The target was the RT0821/Lpp0805 family surface protein from Cupriavidus.

Target sequence: MTSRNLLTALALCATLSGVTTPVDAYFEHPLSGTVIGSMNKTEKDELLRAVNGVLDDGADRTAVPWSYPATGSRTEIKGKLTPIKSTTDQGQSCRQLNIRLQRAQKSGNWTGWFCKQSDGRWLSRKVPN

Starting minibinder sequence: DKVVTMMRYILVLAADENGILYPKPVLAKVKITEKEDYYVVELEYEANAIQFNERFQVPKPPQ

Predicted complex (target, then binder):
Amino acid sequence: MTSRNLLTALALCATLSGVTTPVDAYFEHPLSGTVIGSMNKTEKDELLRAVNGVLDDGADRTAVPWSYPATGSRTEIKGKLTPIKSTTDQGQSCRQLNIRLQRAQKSGNWTGWFCKQSDGRWLSRKVPN
Amino acid sequence: DKVVTMMRYILVLAADENGILYPKPVLAKVKITEKEDYYVVELEYEANAIQFNERFQVPKPPQ
Repeated sequence: MTSRNLLTALALCATLSGVTTPVDAYFEHPLSGTVIGSMNKTEKDELLRAVNGVLDDGADRTAVPWSYPATGSRTEIKGKLTPIKSTTDQGQSCRQLNIRLQRAQKSGNWTGWFCKQSDGRWLSRKVPN
Repeated sequence: DKVVTMMRYILVLAADENGILYPKPVLAKVKITEKEDYYVVELEYEANAIQFNERFQVPKPPQ
């Protein structure tokens, strides 16, 4: 089923790409154009550390500023990490988090639920809301 | 401005339960707005139970 769904989805994508614009050539690597896609391992690790800190200790509806300084040719990253809601689901503490990032002319806005596991890690999953 | 909206598969780096990264194709809504010297690209997709909204600019090709 999963493999067939991927093939079916590719065929659908090909059908829709028949109505393409002159900009299609610029999207050979669409993820590299995003804030996340531009980040290296160190930058992602620092963001993840901040996310875990906010999930552990941040107050709901309170934006926590975060940034990573410019280094060499790499531009600064600025962001805000905002817990939105907190609930218990399937016996786990779960929090909805919004992450907003900006780097040069790139921006991203992520929203998702994270639930604390028995070992203390926060993992993303769907939570009924 | 000239605006085009399309659905495209993009490859994202998803994480499994253990944090191991793997490429995963996801269907994204792509909105492209043409400006004088660049295009504004907006992506909307879901991966790893997270809703992503991404925005960036692409310079126009030399013509």

All structures and effects on binding described here were computed by a predictive model, not measured.

The first mutant was p.Tyr39Phe/p.Ala49Pro. Binder Tyr39 had rested on target Val23, and Ala49, in a loop, on target Arg125 and Lys126. Predicted binding was much weaker, and the model found no reliable pose. Proline may have strained the loop, though the loss of the tyrosine hydroxyl could also have mattered.

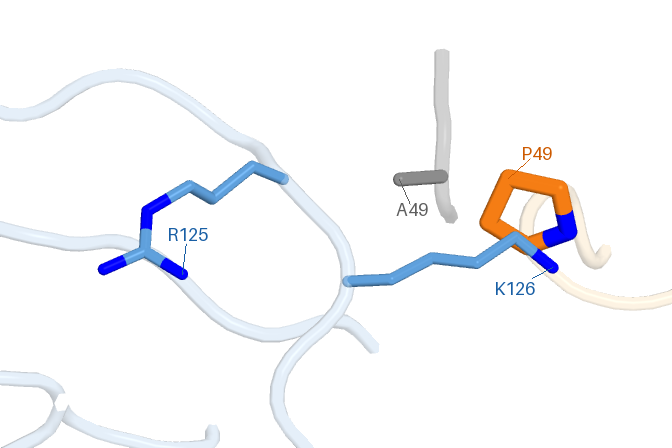
The p.Ala49Pro swap overlaid on the earlier pose near Arg125 and Lys126, with the old side chain gray, the new one orange and target residues blue. Only one of the repeated predictions is pictured each time, with dashes for its possible hydrogen bonds; the text goes by what most predictions agree on, which may be fewer bonds.

In p.Ile10Tyr/p.Phe52Tyr, the starting design lost an isoleucine that grazed target Leu31 and a phenylalanine that lay against target Trp110. This was a far poorer predicted binder, with an uncertain placement. Both swaps brought a hydroxyl toward nonpolar surface, where shedding its water may have been costly.

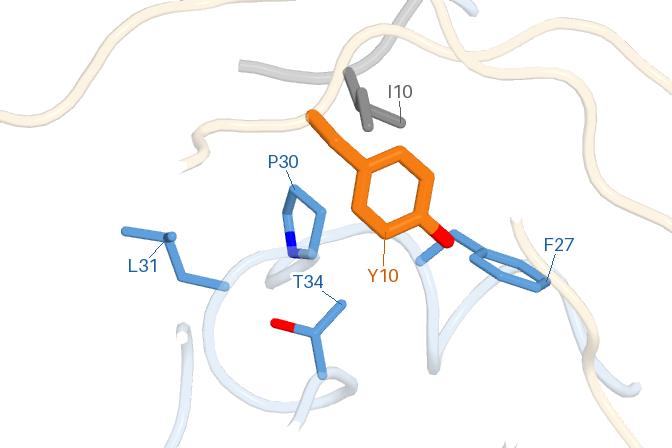
The p.Ile10Tyr swap with target Phe27, Pro30, Leu31 and Thr34.

The single swap p.Leu21Phe altered a residue in the binder's second strand that had no lasting contact with the target. The mutant was less likely to bind, by the model, and could not be placed with confidence. The contacts offered no explanation.

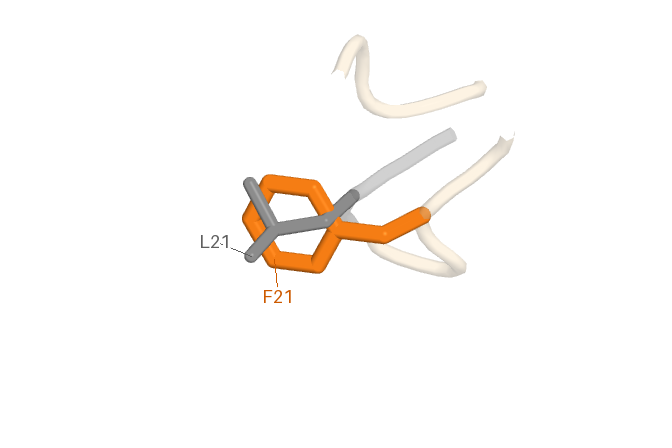
The p.Leu21Phe swap overlaid on the earlier pose, with no target residue near enough to draw.

Next, p.Ala49Ile/p.Arg55Lys changed the alanine beside target Arg125 and Lys126, along with an arginine in the fourth strand whose backbone hydrogen-bonded to that of target Ser107. It was predicted to bind much worse, and no dependable complex emerged. Lysine kept the positive charge, so the branched isoleucine was a plausible burden on the loop, but the two effects were not separated.

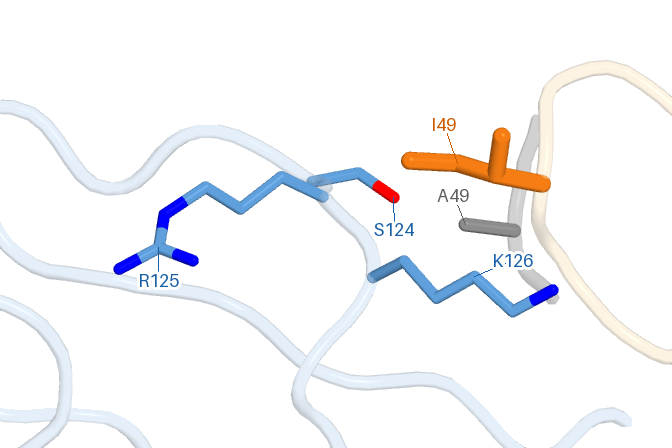
The p.Ala49Ile swap with target Ser124, Arg125 and Lys126.

The mutant p.Glu54Arg/p.Gln57Lys carried two swaps in the fourth strand. Binder Glu54 had leaned on target Thr34 and hydrogen-bonded to Trp110, while Gln57 had touched target Gln105. Predicted binding fell sharply, leaving the pose unresolved. Arginine cannot accept a hydrogen bond as a carboxylate does, and the added positive charge may have been unwelcome near target Lys106.

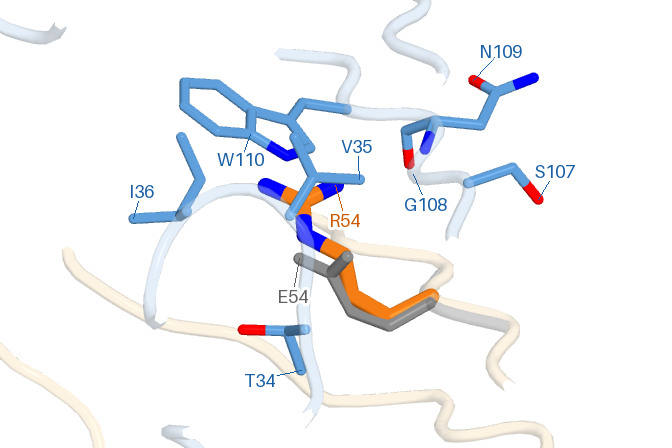
The p.Glu54Arg swap overlaid on the earlier pose, with target residues including Thr34 and Trp110.

With p.Tyr39Glu/p.Arg55Ile, the binder gave up the ring that met target Val23 and the arginine that paired with target Ser107. By the model, it was far less likely to bind and had no trustworthy position. A carboxylate was probably a poor partner for valine, although the isoleucine may have contributed.

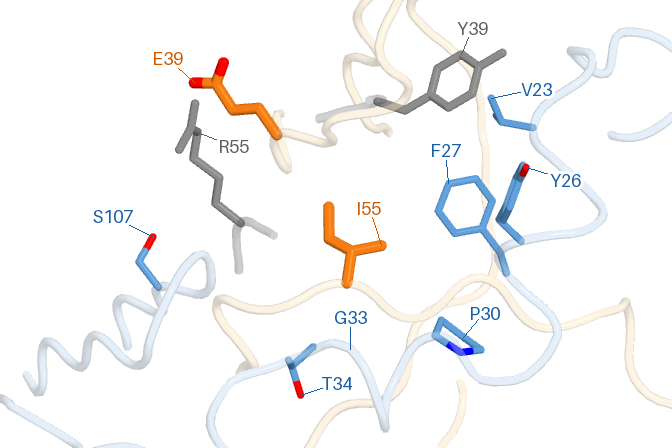
The p.Tyr39Glu/p.Arg55Ile swaps overlaid on the earlier pose, with target residues including Val23, Phe27 and Ser107.

The pair p.Phe52Tyr/p.Arg55His revisited the binder's ring against target Trp110 and its backbone link to target Ser107. The result was a poorer predicted binder whose pose stayed in doubt. Histidine could in principle make the same backbone bonds, so the cost may have come from altered strand preference or from the tyrosine hydroxyl.

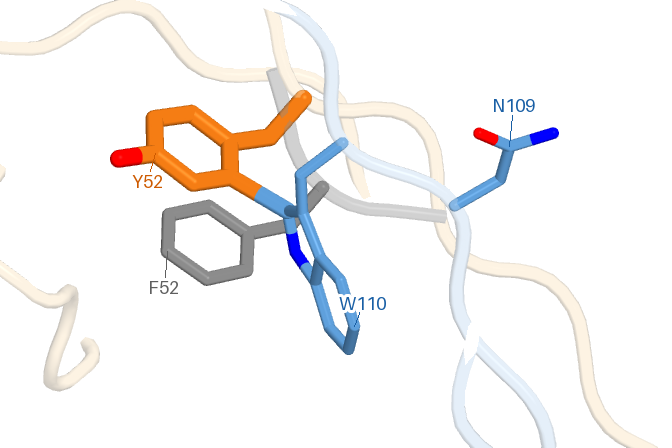
The p.Phe52Tyr swap with target Asn109 and Trp110.

On its own, p.Ala49Asn put a polar amide in place of the methyl group that touched target Arg125 and Lys126. Predicted binding was much weaker, with no convincing pose. In the starting design, this loop position seemed to tolerate change poorly.

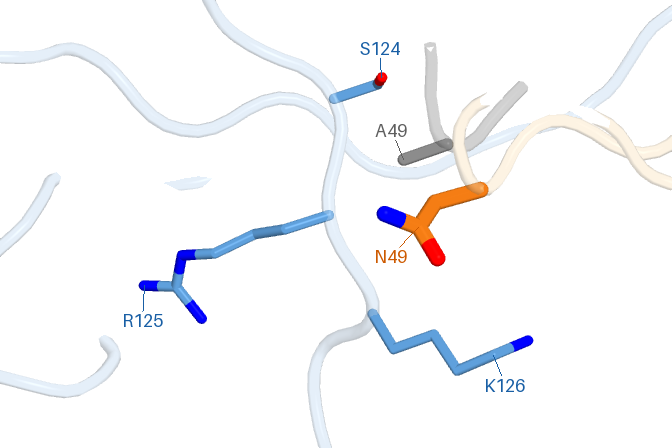
The p.Ala49Asn swap with target Ser124, Arg125 and Lys126.

The swap p.Pro25Met removed a proline from the second strand, where it had made no consistent contact with the target. This mutant was predicted to bind worse, and its placement was unreliable. No lost contact accounted for that, though proline's rigidity may have helped shape the binder.

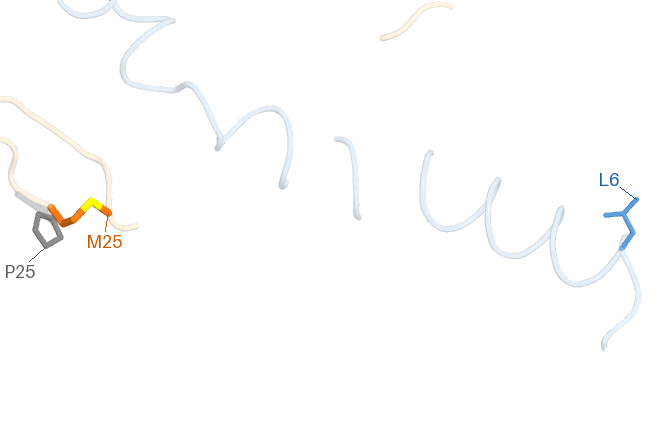
The p.Pro25Met swap with target Leu6.

In p.Gln51Lys, the changed residue was one whose backbone paired with target Thr111. The model judged the mutant far less likely to bind and did not settle on a pose. Since lysine has the same backbone groups as glutamine, the side chain, perhaps through its charge, was the likely cause.

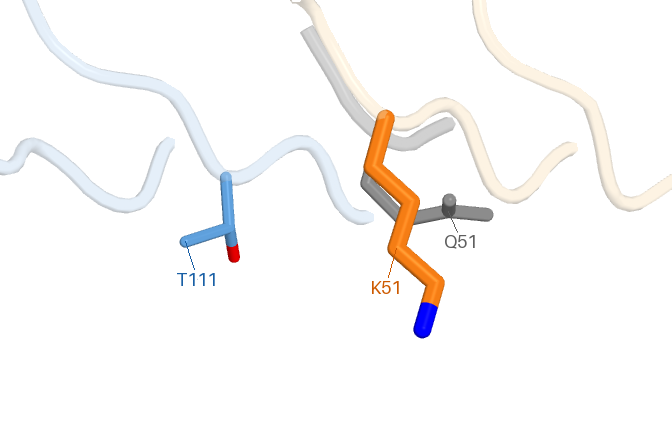
The p.Gln51Lys swap overlaid on the earlier pose beside target Thr111.

Three swaps came together in p.Glu54Ala/p.Phe56Leu/p.Gln57His. Glu54 had engaged target Thr34 and Trp110, Phe56 had covered target Gly33, Thr34 and Lys106, and Gln57 had met target Gln105. Predicted binding was far weaker, and the arrangement of the chains was uncertain. Losing a hydrogen-bond acceptor and a flat ring at once probably undermined this end of the strand.

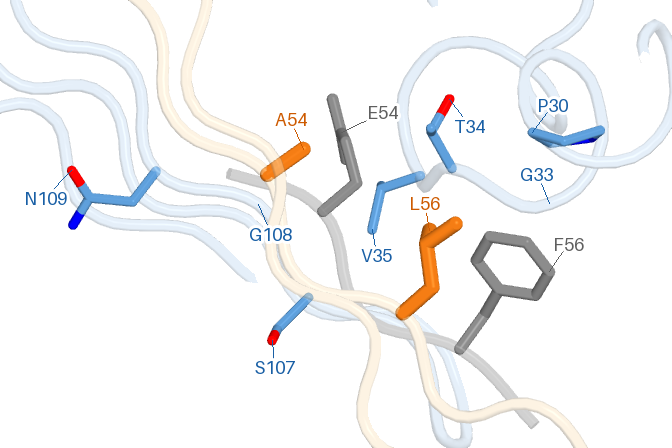
The p.Glu54Ala and p.Phe56Leu swaps, with target residues including Gly33 and Thr34.

The mutant p.Glu46Leu/p.Asn48Tyr/p.Ala49Leu rebuilt the approach to the fourth strand. Glu46 had formed a salt bridge with target Lys126, Asn48 a backbone hydrogen bond with target Ser124, and Ala49 contacts with target Arg125 and Lys126. It was a much poorer predicted binder, without a credible pose. Bulky, greasy side chains likely suited this charged patch badly, and leucine could not keep the salt bridge.

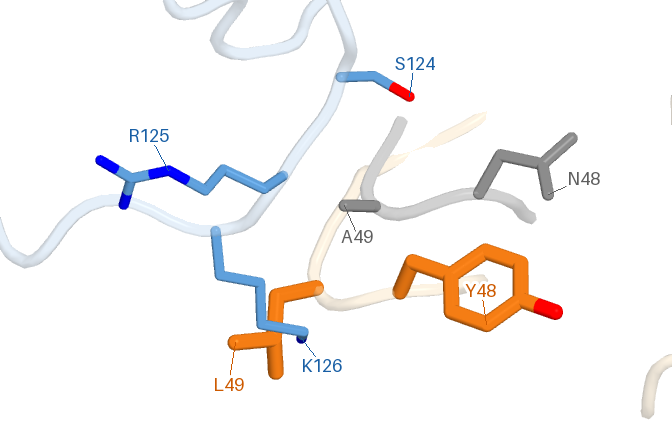
The p.Asn48Tyr and p.Ala49Leu swaps overlaid on the earlier pose near target Ser124, Arg125 and Lys126.

The swap p.Leu13Met replaced a leucine in the first strand that had only brushed target Leu31. This mutant was predicted to bind much better and became the working design. The pose shifted, and Met13 lightly touched target Thr8, Ala11 and Leu12. Such faint contacts hardly explained the gain, although a flexible, unbranched side chain may have let the binder seat itself differently.

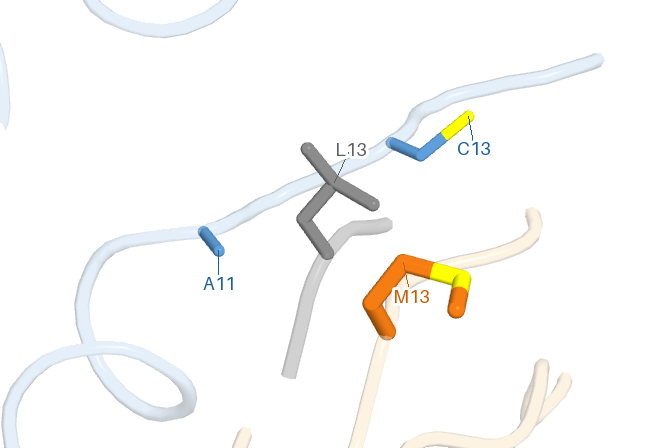
The p.Leu13Met swap with target Ala11 and Cys13.

To that design was added p.Met13Phe/p.Leu21Phe/p.Asn48Gln. Met13 had skimmed target Thr8, Ala11 and Leu12, Leu21 now rested on target Thr8, and Asn48 made its backbone bond to target Ser124. Predicted binding was much weaker. Both new rings barely reached the target, while Gln48 kept the bond and met target Ala9. Binder Arg8 and Asn53 also gained packing on target Phe27 and Asn109, respectively, so extra contacts were no guarantee of improvement. Giving up the methionine was one possible cause.

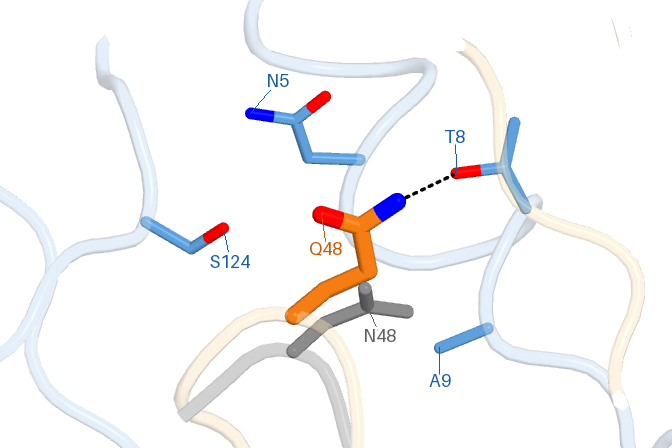
The p.Asn48Gln swap with target Asn5, Thr8, Ala9 and Ser124.

Then p.Ala49Asn was tried on the working design that carried Met13, where the alanine still lay against target Arg125 and Lys126. It was less likely to bind, by the model. Asn49 touched the same residues in a shifted pose, so the amide apparently added nothing useful in this setting.

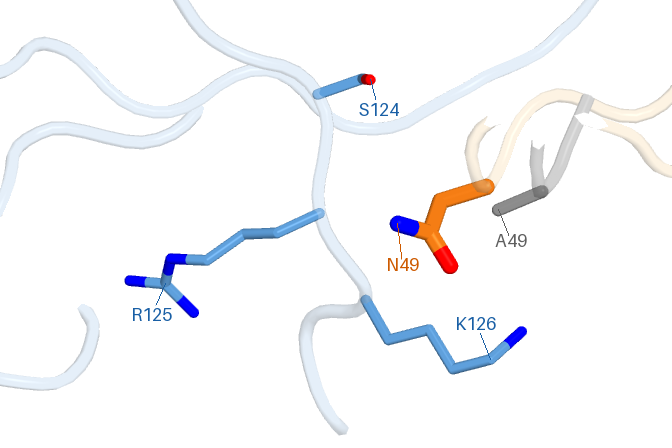
The p.Ala49Asn swap in the Met13 background, with target Ser124, Arg125 and Lys126.

The mutant p.Asn53Tyr/p.Glu54Asp changed neighbors in the fourth strand. Asn53 had paired with the backbone of target Asn109, and Glu54 had packed against target Thr34 and Trp110 while hydrogen-bonding to the latter. Predicted binding was stronger, and both swaps joined Met13 in the working design. In an adjusted pose, Tyr53 kept the pairing and also lay against Asn109. Asp54 no longer packed on Trp110 but retained that hydrogen bond and the Thr34 contact. Tyrosine's liking for strands may have helped, as may the shorter carboxylate, but neither was tested alone.

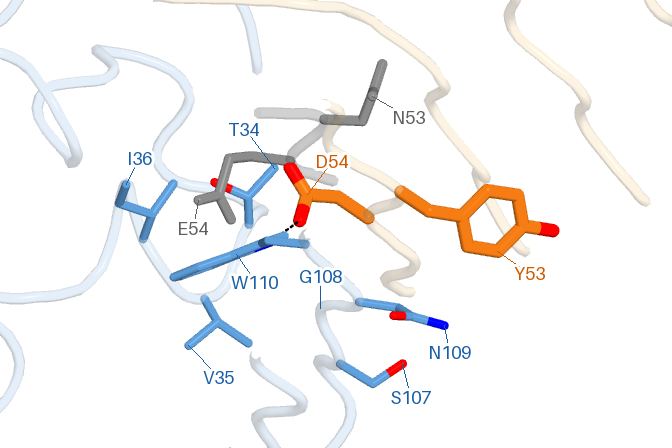
The p.Asn53Tyr/p.Glu54Asp swaps, with target residues including Thr34, Asn109 and Trp110.

In p.Ala15Pro/p.Leu21Phe/p.Ala49Asn, the replaced Ala15 had just reached target Ala25, Leu21 had rested on that same residue, and Ala49 had touched target Arg125. The mutant was a better predicted binder, and all three swaps entered the working design. The pose moved again. Pro15 made no steady contact, Phe21 nestled against target Ile36, Lys44 and Leu48, and Asn49 met Arg125 and Lys126. Binder Ile10 gained target Pro30, while binder Leu11 packed against target Leu31 and paired with its backbone. Two of these swaps had each lowered predicted binding alone in earlier backgrounds, so their value seemed to depend on context. Proline may have favored the new seating, but no mutant isolated it.

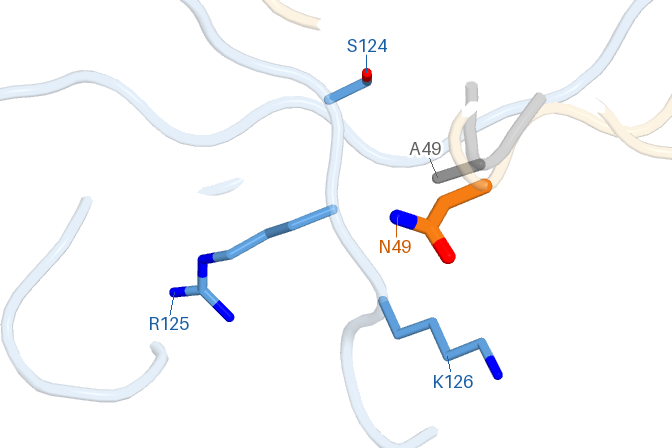
The p.Ala49Asn swap of this triple mutant, with target Ser124, Arg125 and Lys126.

The pair p.Phe56Ala/p.Gln57Met removed the ring spanning target Gly33, Thr34 and Lys106, and the glutamine that touched target Gln105 and made a backbone hydrogen bond with it. This mutant was predicted to bind worse. Met57 preserved both kinds of contact, but Ala56 only grazed target Tyr26, Gly33, Gln105 and Lys106. Binder Ile10 lost Pro30, and Leu11 lost its backbone bond to Leu31. The space left by the ring was the likelier cause.

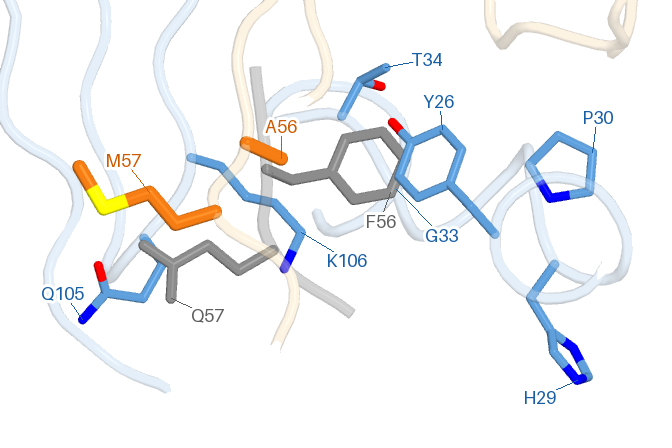
The p.Phe56Ala/p.Gln57Met swaps, with target residues including Gly33, Thr34, Gln105 and Lys106.

The swap p.Phe56Gln exchanged that same ring, over target Gly33, Thr34 and Lys106, for an amide. By the model, binding was far less likely. Gln56 hydrogen-bonded to the Gly33 backbone and still touched Gly33 and Lys106, but the pose shifted. Binder Met13 gained target Ile36 and Lys44, and Ile50 gained Trp110, yet the Ile10 contact with Pro30, the Leu11 backbone bond and the Asp54 bond to Trp110 all disappeared. A flat ring over the exposed glycine evidently held the modelled interface together better than a new polar bond did.

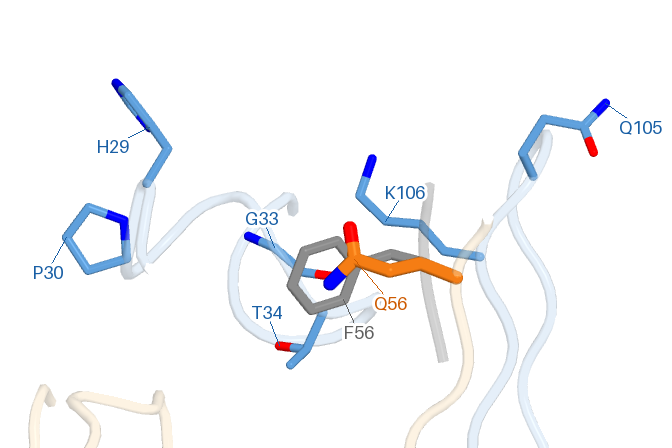
The p.Phe56Gln swap, with target residues including Gly33, Thr34 and Lys106.

The best design overall was p.Leu13Met/p.Ala15Pro/p.Leu21Phe/p.Ala49Asn/p.Asn53Tyr/p.Glu54Asp, a far better predicted binder than the start, with a confidently modelled interface.

Final sequence: DKVVTMMRYILVMAPDENGIFYPKPVLAKVKITEKEDYYVVELEYEANNIQFYDRFQVPKPPQ

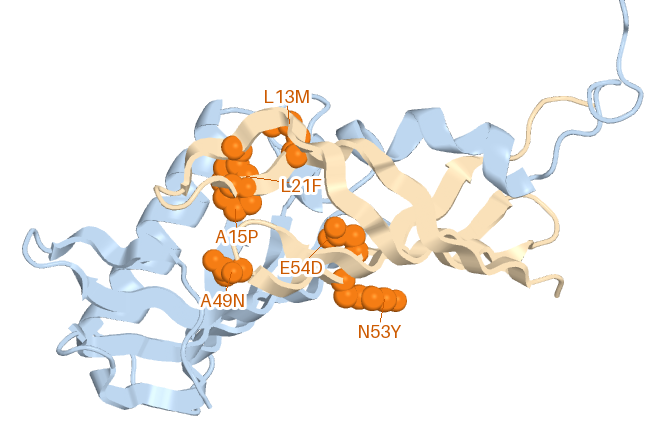
The whole final complex, with the target pale blue, the binder pale orange and the side chains that differ from the start as orange spheres.

The predictions favored a binder that laid a strand along the target's own, pairing the backbones of binder positions 51, 53 and 55 with target Thr111, Asn109 and Ser107. Along that strand, they favored nonpolar Ile50 against target Phe114, Phe52 against Trp110, a carboxylate at 54 to bond with Trp110 and, most clearly, phenylalanine at 56 over Gly33. Tyr53 and Asp54 were favored as a pair, and binder Asn48 supplied hydrogen bonds to target Ser124.

The target's helical surface called for nonpolar partners: binder Ile10 on Phe27 and Pro30, Leu11 and Met13 on Leu31, and Phe21 on Ile36, Lys44 and Leu48. Methionine at 13 was the only swap to improve predicted binding on its own, while Phe21 and Asn49 were favored only alongside Pro15 in the later background. The predictions argued against lysine at 51, methionine in place of Pro25 and a smaller or polar residue at 56. With less certainty, because other swaps accompanied them, they also disfavored tyrosine at 52, loss of the acid at 54, and proline or bulky hydrophobic residues at 49.